Side-chain swaps in a nanobody against DsrE

The nanobody covered a largely helical surface of the bacterial sulfur reduction protein DsrE. This surface combined a hydrophobic patch, a run of acidic side chains, and a short loop leading to a tryptophan. All structures and outcomes reported here came from computer modelling and, though plausible, have not been checked by experiment.

Target sequence: MNIEKVAFIVNETENCWQALRSAFGCMVDNLWCGVFFVGCNIEIHYSQLSEEEFREHLESFAVDFEAEIYTNVKADADKYDHVKYLSLEDMIPKIRTYQLIVPF

Starting nanobody: QWQLVESGGGLVQAGGSLRLSCTASGFEVSEYLVGWYRQTAGNEREWVAFITPRGYIDYADSVKGRFTISRDNAKNTVYLQMNSLKPEDTAVYYCATTEGRGRPLFAYWGQGTPVTVSS

The predicted pose of the binder on its target:
């Protein structure tokens, strides 16, 4: 059985939650997932989660499921544990390590 | 050696309830992510619920509001309380756990307990 790596590229703030949920769906099916926030703020639209519940979800995603979460917006990397800063220049080679790219 | 043993499956009428148990040996259920999956004949396993070491819980949309996962550390057991059962819940139910790193993420599986929900 081959394990696949899937990257989710998010460039619109209103899609943040949908992208995270889709990546989580892949992870429970034993796929490696990376989520890359590009040029947008991380906000939870249409979620019923509190800020604390969102942070717990991110921790589970990053720690328990070993997903990678990157942003090129430094403020969001400072705000959220487990969200790492990468410049766009450094993101490109990282994204290229993934086999399937899903835009959001 | 790490082992997981499911129990509590059986035949139940639609609208009924069952409680499944997943008892671990070789590790503490409080230290690892434990999940429930189910499988119907000819299909891939479908995720149902998980509980993390910190007690964070999530469910598949198809069971949310009807199923409850819980953990009893003294008995080293994770439970799945299944209420308002429907015929589409008929499956073999498996519990699984991770040891933390690598692939496949869920490396240890029980043998499964069959659940049949009659209409």
């Amino acid at each position: 059985m081959n394990i696949e790596k899937v990257a989710f590229i998010v460039n619109e703030t209103e899609n943040c939650w949908q992208a995270l949920r889709s990546a989580f769906g892949c992870m429970v099916d034993n796929l490696w997932c990376g989520v890359f926030f590009v040029g947008c703020n991380i906000e939870i639209h249409y979620s019923q989660l509190s800020e604390e519940e969102f942070r717990e979800h991110l921790e589970s995603f990053a720690v328990d499921f070993e997903a990678e979460i990157y942003t090129n917006v430094k403020a969001d990397a400072d705000k959220y544990d487990h969200v790492k800063y990468l410049s766009l220049e450094d993101m490109i080679p990282k994204i290229r390590t993934y086999q399937l790219i899903v835009p959001f | 050696q790490w082992q997981l043993v499911e129990s509590g499956g059986g035949l139940v009428q639609a609208g009924g309830s069952l409680r499944l148990s997943c008892t671990a040996s070789g590790f503490e259920v409080s230290e690892y992510l434990v999940g429930w999956y189910r499988q119907t004949a000819g299909n891939e396993r479908e995720w149902v619920a998980f509980i993390t070491p910190r007690g964070y819980i999530d469910y598949a949309d198809s069971v949310k509001g009807r199923f409850t996962i819980s953990r009893d550390n003294a008995k080293n057991t994770v439970y799945l309380q299944m209420n308002s059962l429907k015929p589409e819940d008929t499956a073999v139910y498996y519990c699984a756990t991770t040891e933390g790193r690598g692939r496949p993420l869920f490396a240890y599986w029980g043998q499964g307990t069959p659940v049949t929900v009659s209409s």

Residues were numbered sequentially along each chain, without an antibody scheme. At the start, the nanobody's W47, F50 and L33 covered the patch formed by target F24, V28 and F65. Its R54 and R101 paired with target E59 and E66, while the backbone of its CDR3 loop hydrogen-bonded to target N30. Each variant was made from the best design so far, called the parent, and replaced it only by coming out ahead.

The first variant, L33->F with T52->D, came out behind in the prediction. In the parent, L33 lay against target F65 and T52 against target D64. The variant could not be placed reliably on the target, but an aspartate beside D64 may have been repelled, and the larger ring may have crowded F65.

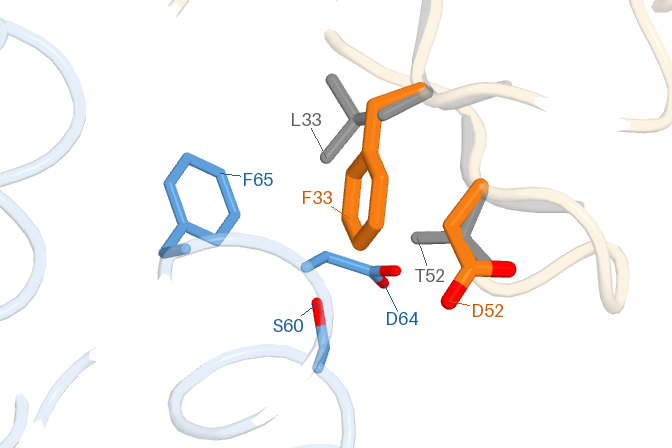
L33->F and T52->D, laid onto the parent's pose near target S60, D64 and F65, with old side chains gray, new ones orange and target residues blue. Only one of the repeated predictions is pictured each time, with dashes for its possible hydrogen bonds; the text follows the consensus of the predictions, so the two can differ.

Swapping G100->A, R101->K and R103->V in CDR3 also left the design behind the parent. The binder's R101 had formed a salt bridge with target E66, and R103 had rested on target W32. Lysine kept the charge but valine had much less reach. With the variant's position uncertain, no single swap could be blamed.

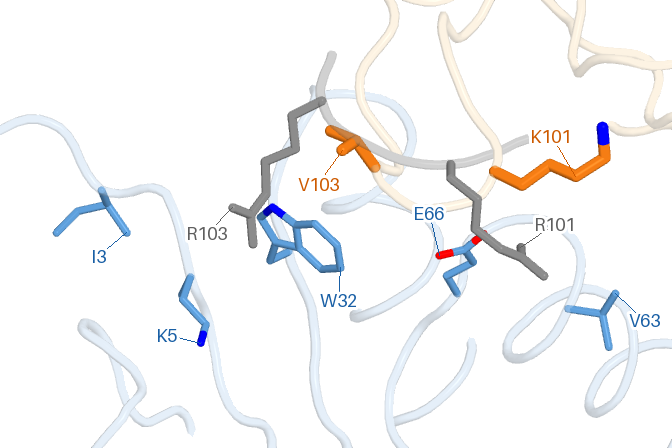
R103->V and R101->K near target W32, V63 and E66.

R101->Q, R103->L and L105->E together fell behind, again without a dependable placement. Glutamine removed the charge that had paired with target E66, and glutamate put a charge where leucine had met the ring of target F65. Either could have been costly.

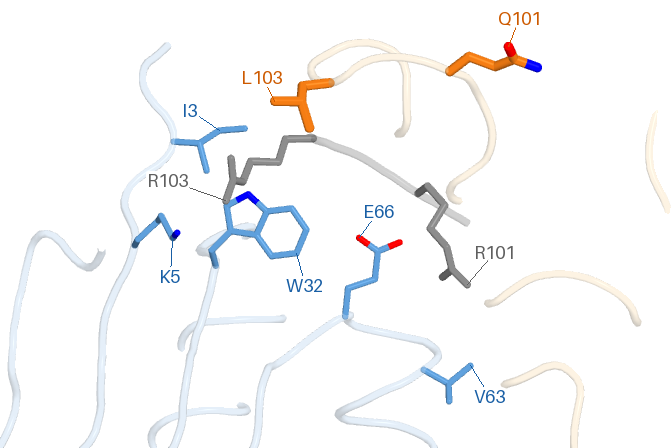
R103->L and R101->Q, laid onto the parent's pose near target W32, V63 and E66.

The pair D58->Y and R103->G came out ahead and became the parent. Binder D58 had made a salt bridge with target R21. The tyrosine instead lay against target F24 and H57 and hydrogen-bonded to H57 and S60, suiting a spot that was part aromatic and part polar. Binder G103 met target W32 through a backbone hydrogen bond in place of the arginine's packing. The whole nanobody also shifted, moving its Y56 from target H57 toward E56, so the gain could not be assigned to either swap.

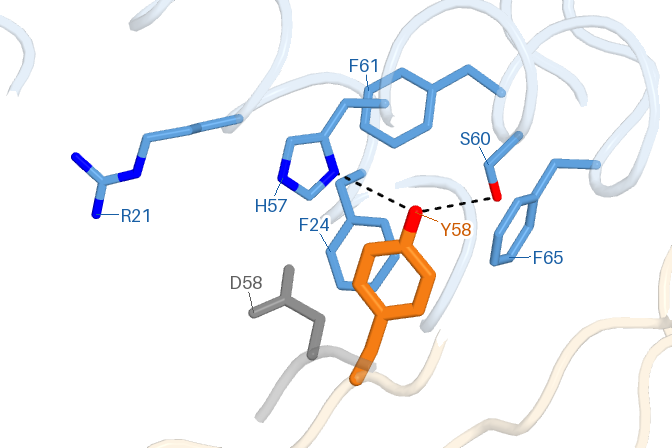
D58->Y among target R21, F24, H57 and S60.

A variant with L33->F, R54->M and Y56->N came out far behind. In the new parent, L33 touched target D64 and F65, R54 paired with E59, and Y56 lay along E56 and S60. No trustworthy complex emerged, perhaps because a positive charge and a broad ring were both withdrawn from the acidic helix.

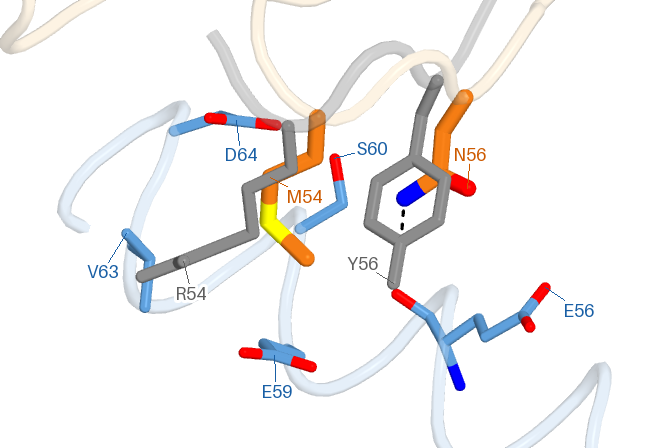
Y56->N and R54->M beside target E56, E59 and S60.

The prediction put T52->Q with R54->Y far behind as well, and left its placement unresolved. The binder's small T52 had hydrogen-bonded to target D64. Glutamine may have been too long for that space, and tyrosine could not replace the salt bridge to target E59.

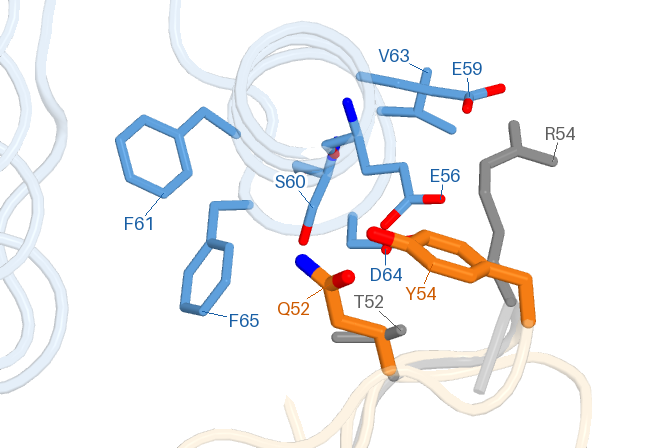
R54->Y and T52->Q, laid onto the parent's pose near target E59, V63 and D64.

The single swap Y58->F came out behind. The ring still met target F24 and H57, but without the hydroxyl the hydrogen bonds to H57 and S60 disappeared. Binder T52 also lost its bond to target D64. Since only the hydroxyl had been removed, the tyrosine appeared to offer more than bulk.

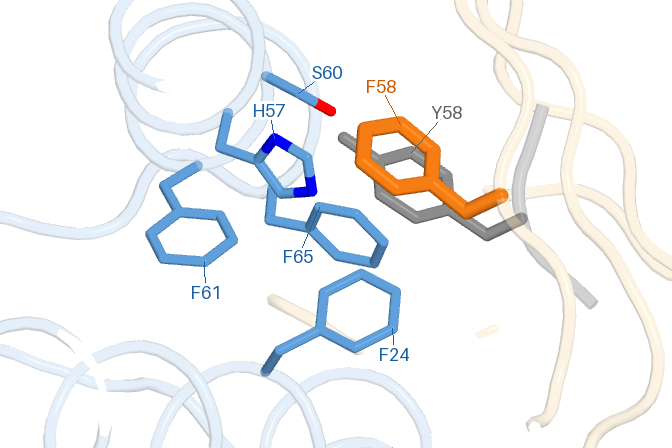
Y58->F beside target F24, H57 and S60.

With F50->M, the design came out far ahead, and the swap was carried forward. Phenylalanine had touched target F24, V28 and F65, whereas methionine kept only F65. Nearby, however, binder T52 gained contact with F65, and binder R54 settled against target D64 with a backbone hydrogen bond. A slimmer side chain probably let the CDR2 loop seat better, which would explain how a residue could touch less and still improve the design.

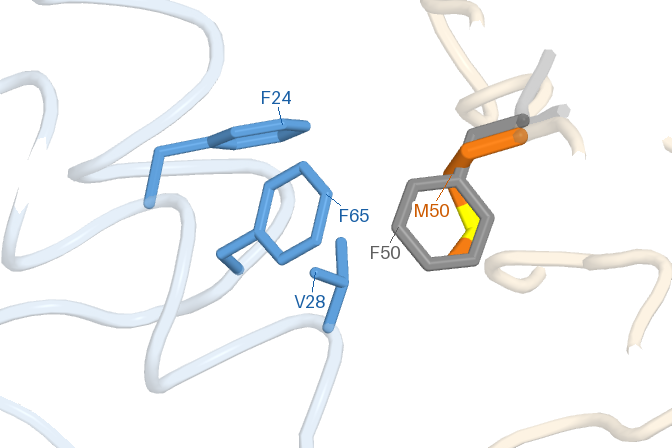
F50->M facing target F24, V28 and F65.

R54->G, made alone, fell behind this parent. The arginine had stretched along target E59, V63 and D64, forming salt bridges with both acids. Glycine held no lasting contact, and binder T52 lost its hold on target D64 and F65, suggesting that the long side chain also steadied its neighbours.

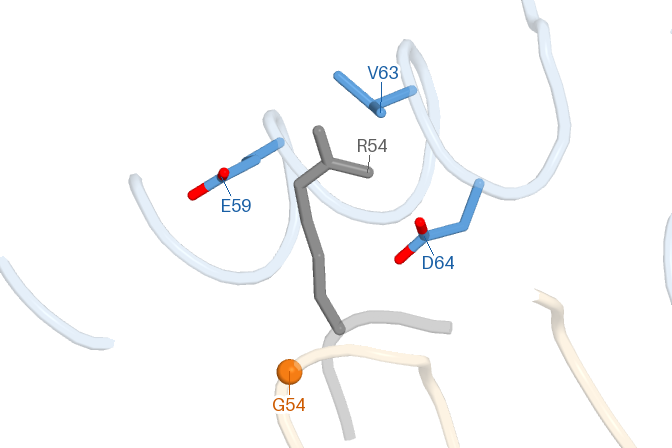
R54->G near target E59, V63 and D64.

Combining R54->W with Y56->N put the design far behind. The swaps removed the arginine's charge and the tyrosine that had lain on target E56 and S60 and hydrogen-bonded to E59. The model found no convincing arrangement, and a bulky neutral ring and a short amide were presumably poor substitutes along this helix.

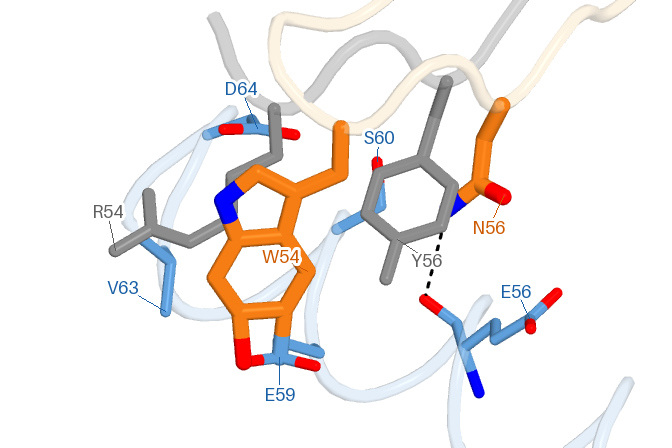
R54->W and Y56->N near target E56, E59, S60 and D64.

The variant carrying L33->N, Y56->V and L105->N came out behind. Binder N33 still touched target F65 and bonded to the backbone of D64. Valine kept only target S60 of the tyrosine's partners, and N105 merely grazed target N30, where leucine had spanned M27, N30, L31 and W32. Reduced coverage of the acidic helix was one plausible cause.

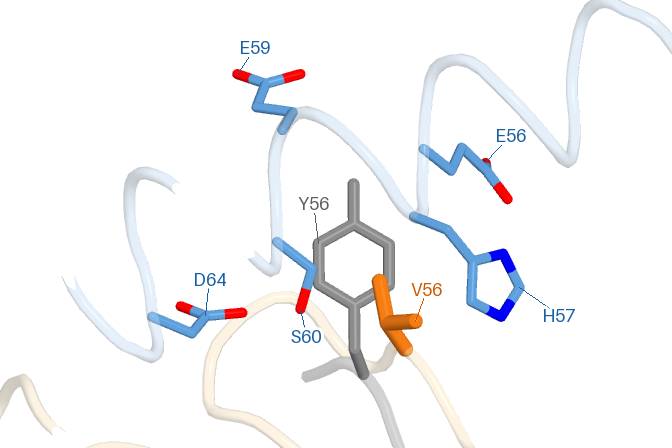
Y56->V beside target E56, E59 and S60.

E28->T with L105->N finished about level with the parent. Binder position 28 had no regular partner before or after. The asparagine again gave up the leucine's contacts, but the neighbouring P104 came against target M27 and L31, possibly compensating.

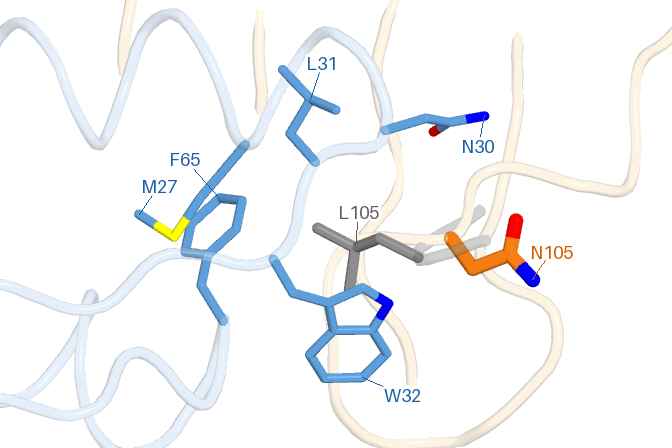
L105->N near target M27, N30, L31 and W32.

On its own, L105->N also came out about even. It only brushed target N30 and W32, while binder P104 reached M27 and binder G103 bonded to the backbone of target D64. The leucine's broad contacts therefore seemed dispensable, which pointed to the swaps at 33 or 56 in the earlier triple variant.

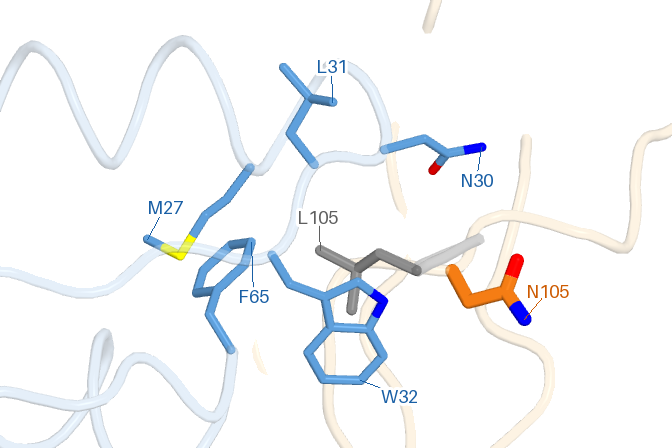
L105->N with target M27, N30, W32 and F65.

R54->I and F106->Q together landed far behind. Isoleucine preserved the contacts with target E59, V63 and D64 but could form no salt bridges. Binder F106 had touched target N30 and held it by a backbone hydrogen bond, whereas glutamine made no stable contact. Weakening two separate anchors may explain the size of the drop.

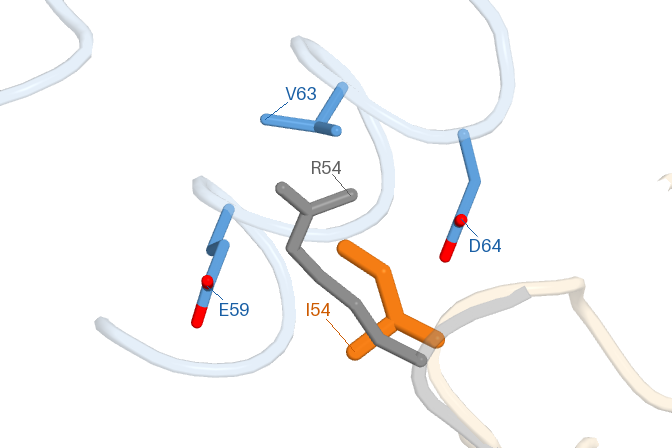
R54->I against target E59, V63 and D64.

Y56->E, Y58->L and G100->K gave a variant that came out far behind and could not be positioned with confidence. The new glutamate probably faced the like charges of target E56 and E59, and leucine lacked the hydroxyl that had bonded to target H57 and S60. Binder G100 had only skimmed target W32, so the lysine's part was unclear.

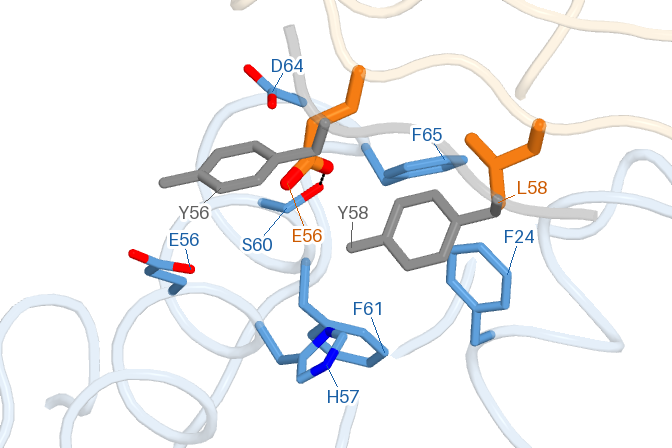
Y58->L and Y56->E near target F24, E56, H57 and S60.

The swaps E28->T, M50->V and L105->I came out ahead and were kept. Binder T28 had no consistent target contact, V50 retained target F65, and I105 touched target N30 and W32, a narrower footprint than leucine's. Binder Y58 gained packing against target S60. These small differences did not clearly explain the gain, and none of the swaps was tested alone.

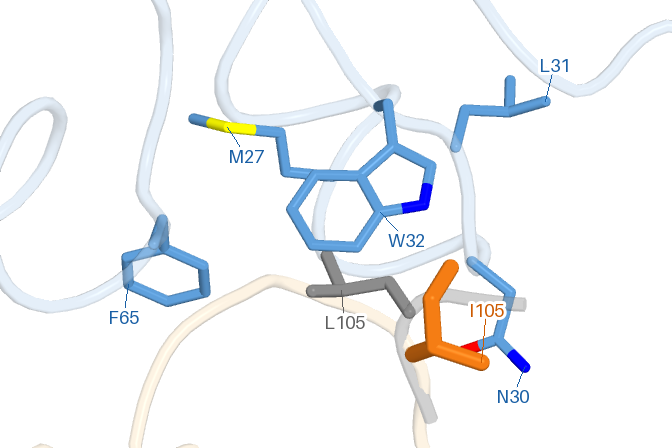
L105->I near target M27, N30, L31 and W32.

This variant was the best of the series, far ahead of the start in the prediction and with a confidently modelled interface. It differed from the start by E28->T, F50->V, D58->Y, R103->G and L105->I.

Final nanobody: QWQLVESGGGLVQAGGSLRLSCTASGFTVSEYLVGWYRQTAGNEREWVAVITPRGYIYYADSVKGRFTISRDNAKNTVYLQMNSLKPEDTAVYYCATTEGRGGPIFAYWGQGTPVTVSS

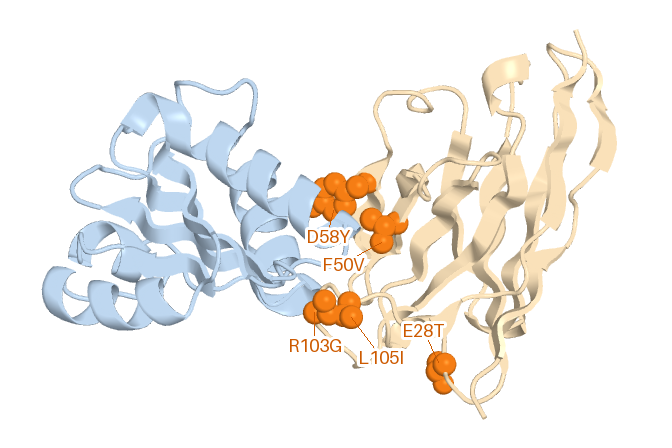
The whole final complex, with the target pale blue, the nanobody pale orange and the side chains that differ from the start as orange spheres.

Against this target, the predictions favored a binder whose CDR2 fitted closely along the acidic helix. That meant a small hydrogen-bonding T52 at target D64, a long, positive R54 between target E59 and D64, an aromatic Y56 over target E56 and S60, and a Y58 whose hydroxyl reached target H57 and S60. On the hydrophobic patch, they preferred methionine or valine to phenylalanine at binder position 50, alongside the retained L33 and W47. In CDR3, the best design kept the backbone bond from F106 to target N30, while position 105 tolerated leucine, isoleucine or asparagine.

The clearest things to avoid were a bulky ring at binder position 50, loss of the arginine at 54 and loss of the hydroxyl at 58. Acidic side chains facing the acidic helix and shorter residues at 56 also appeared unfavorable, although that evidence came only from combined swaps.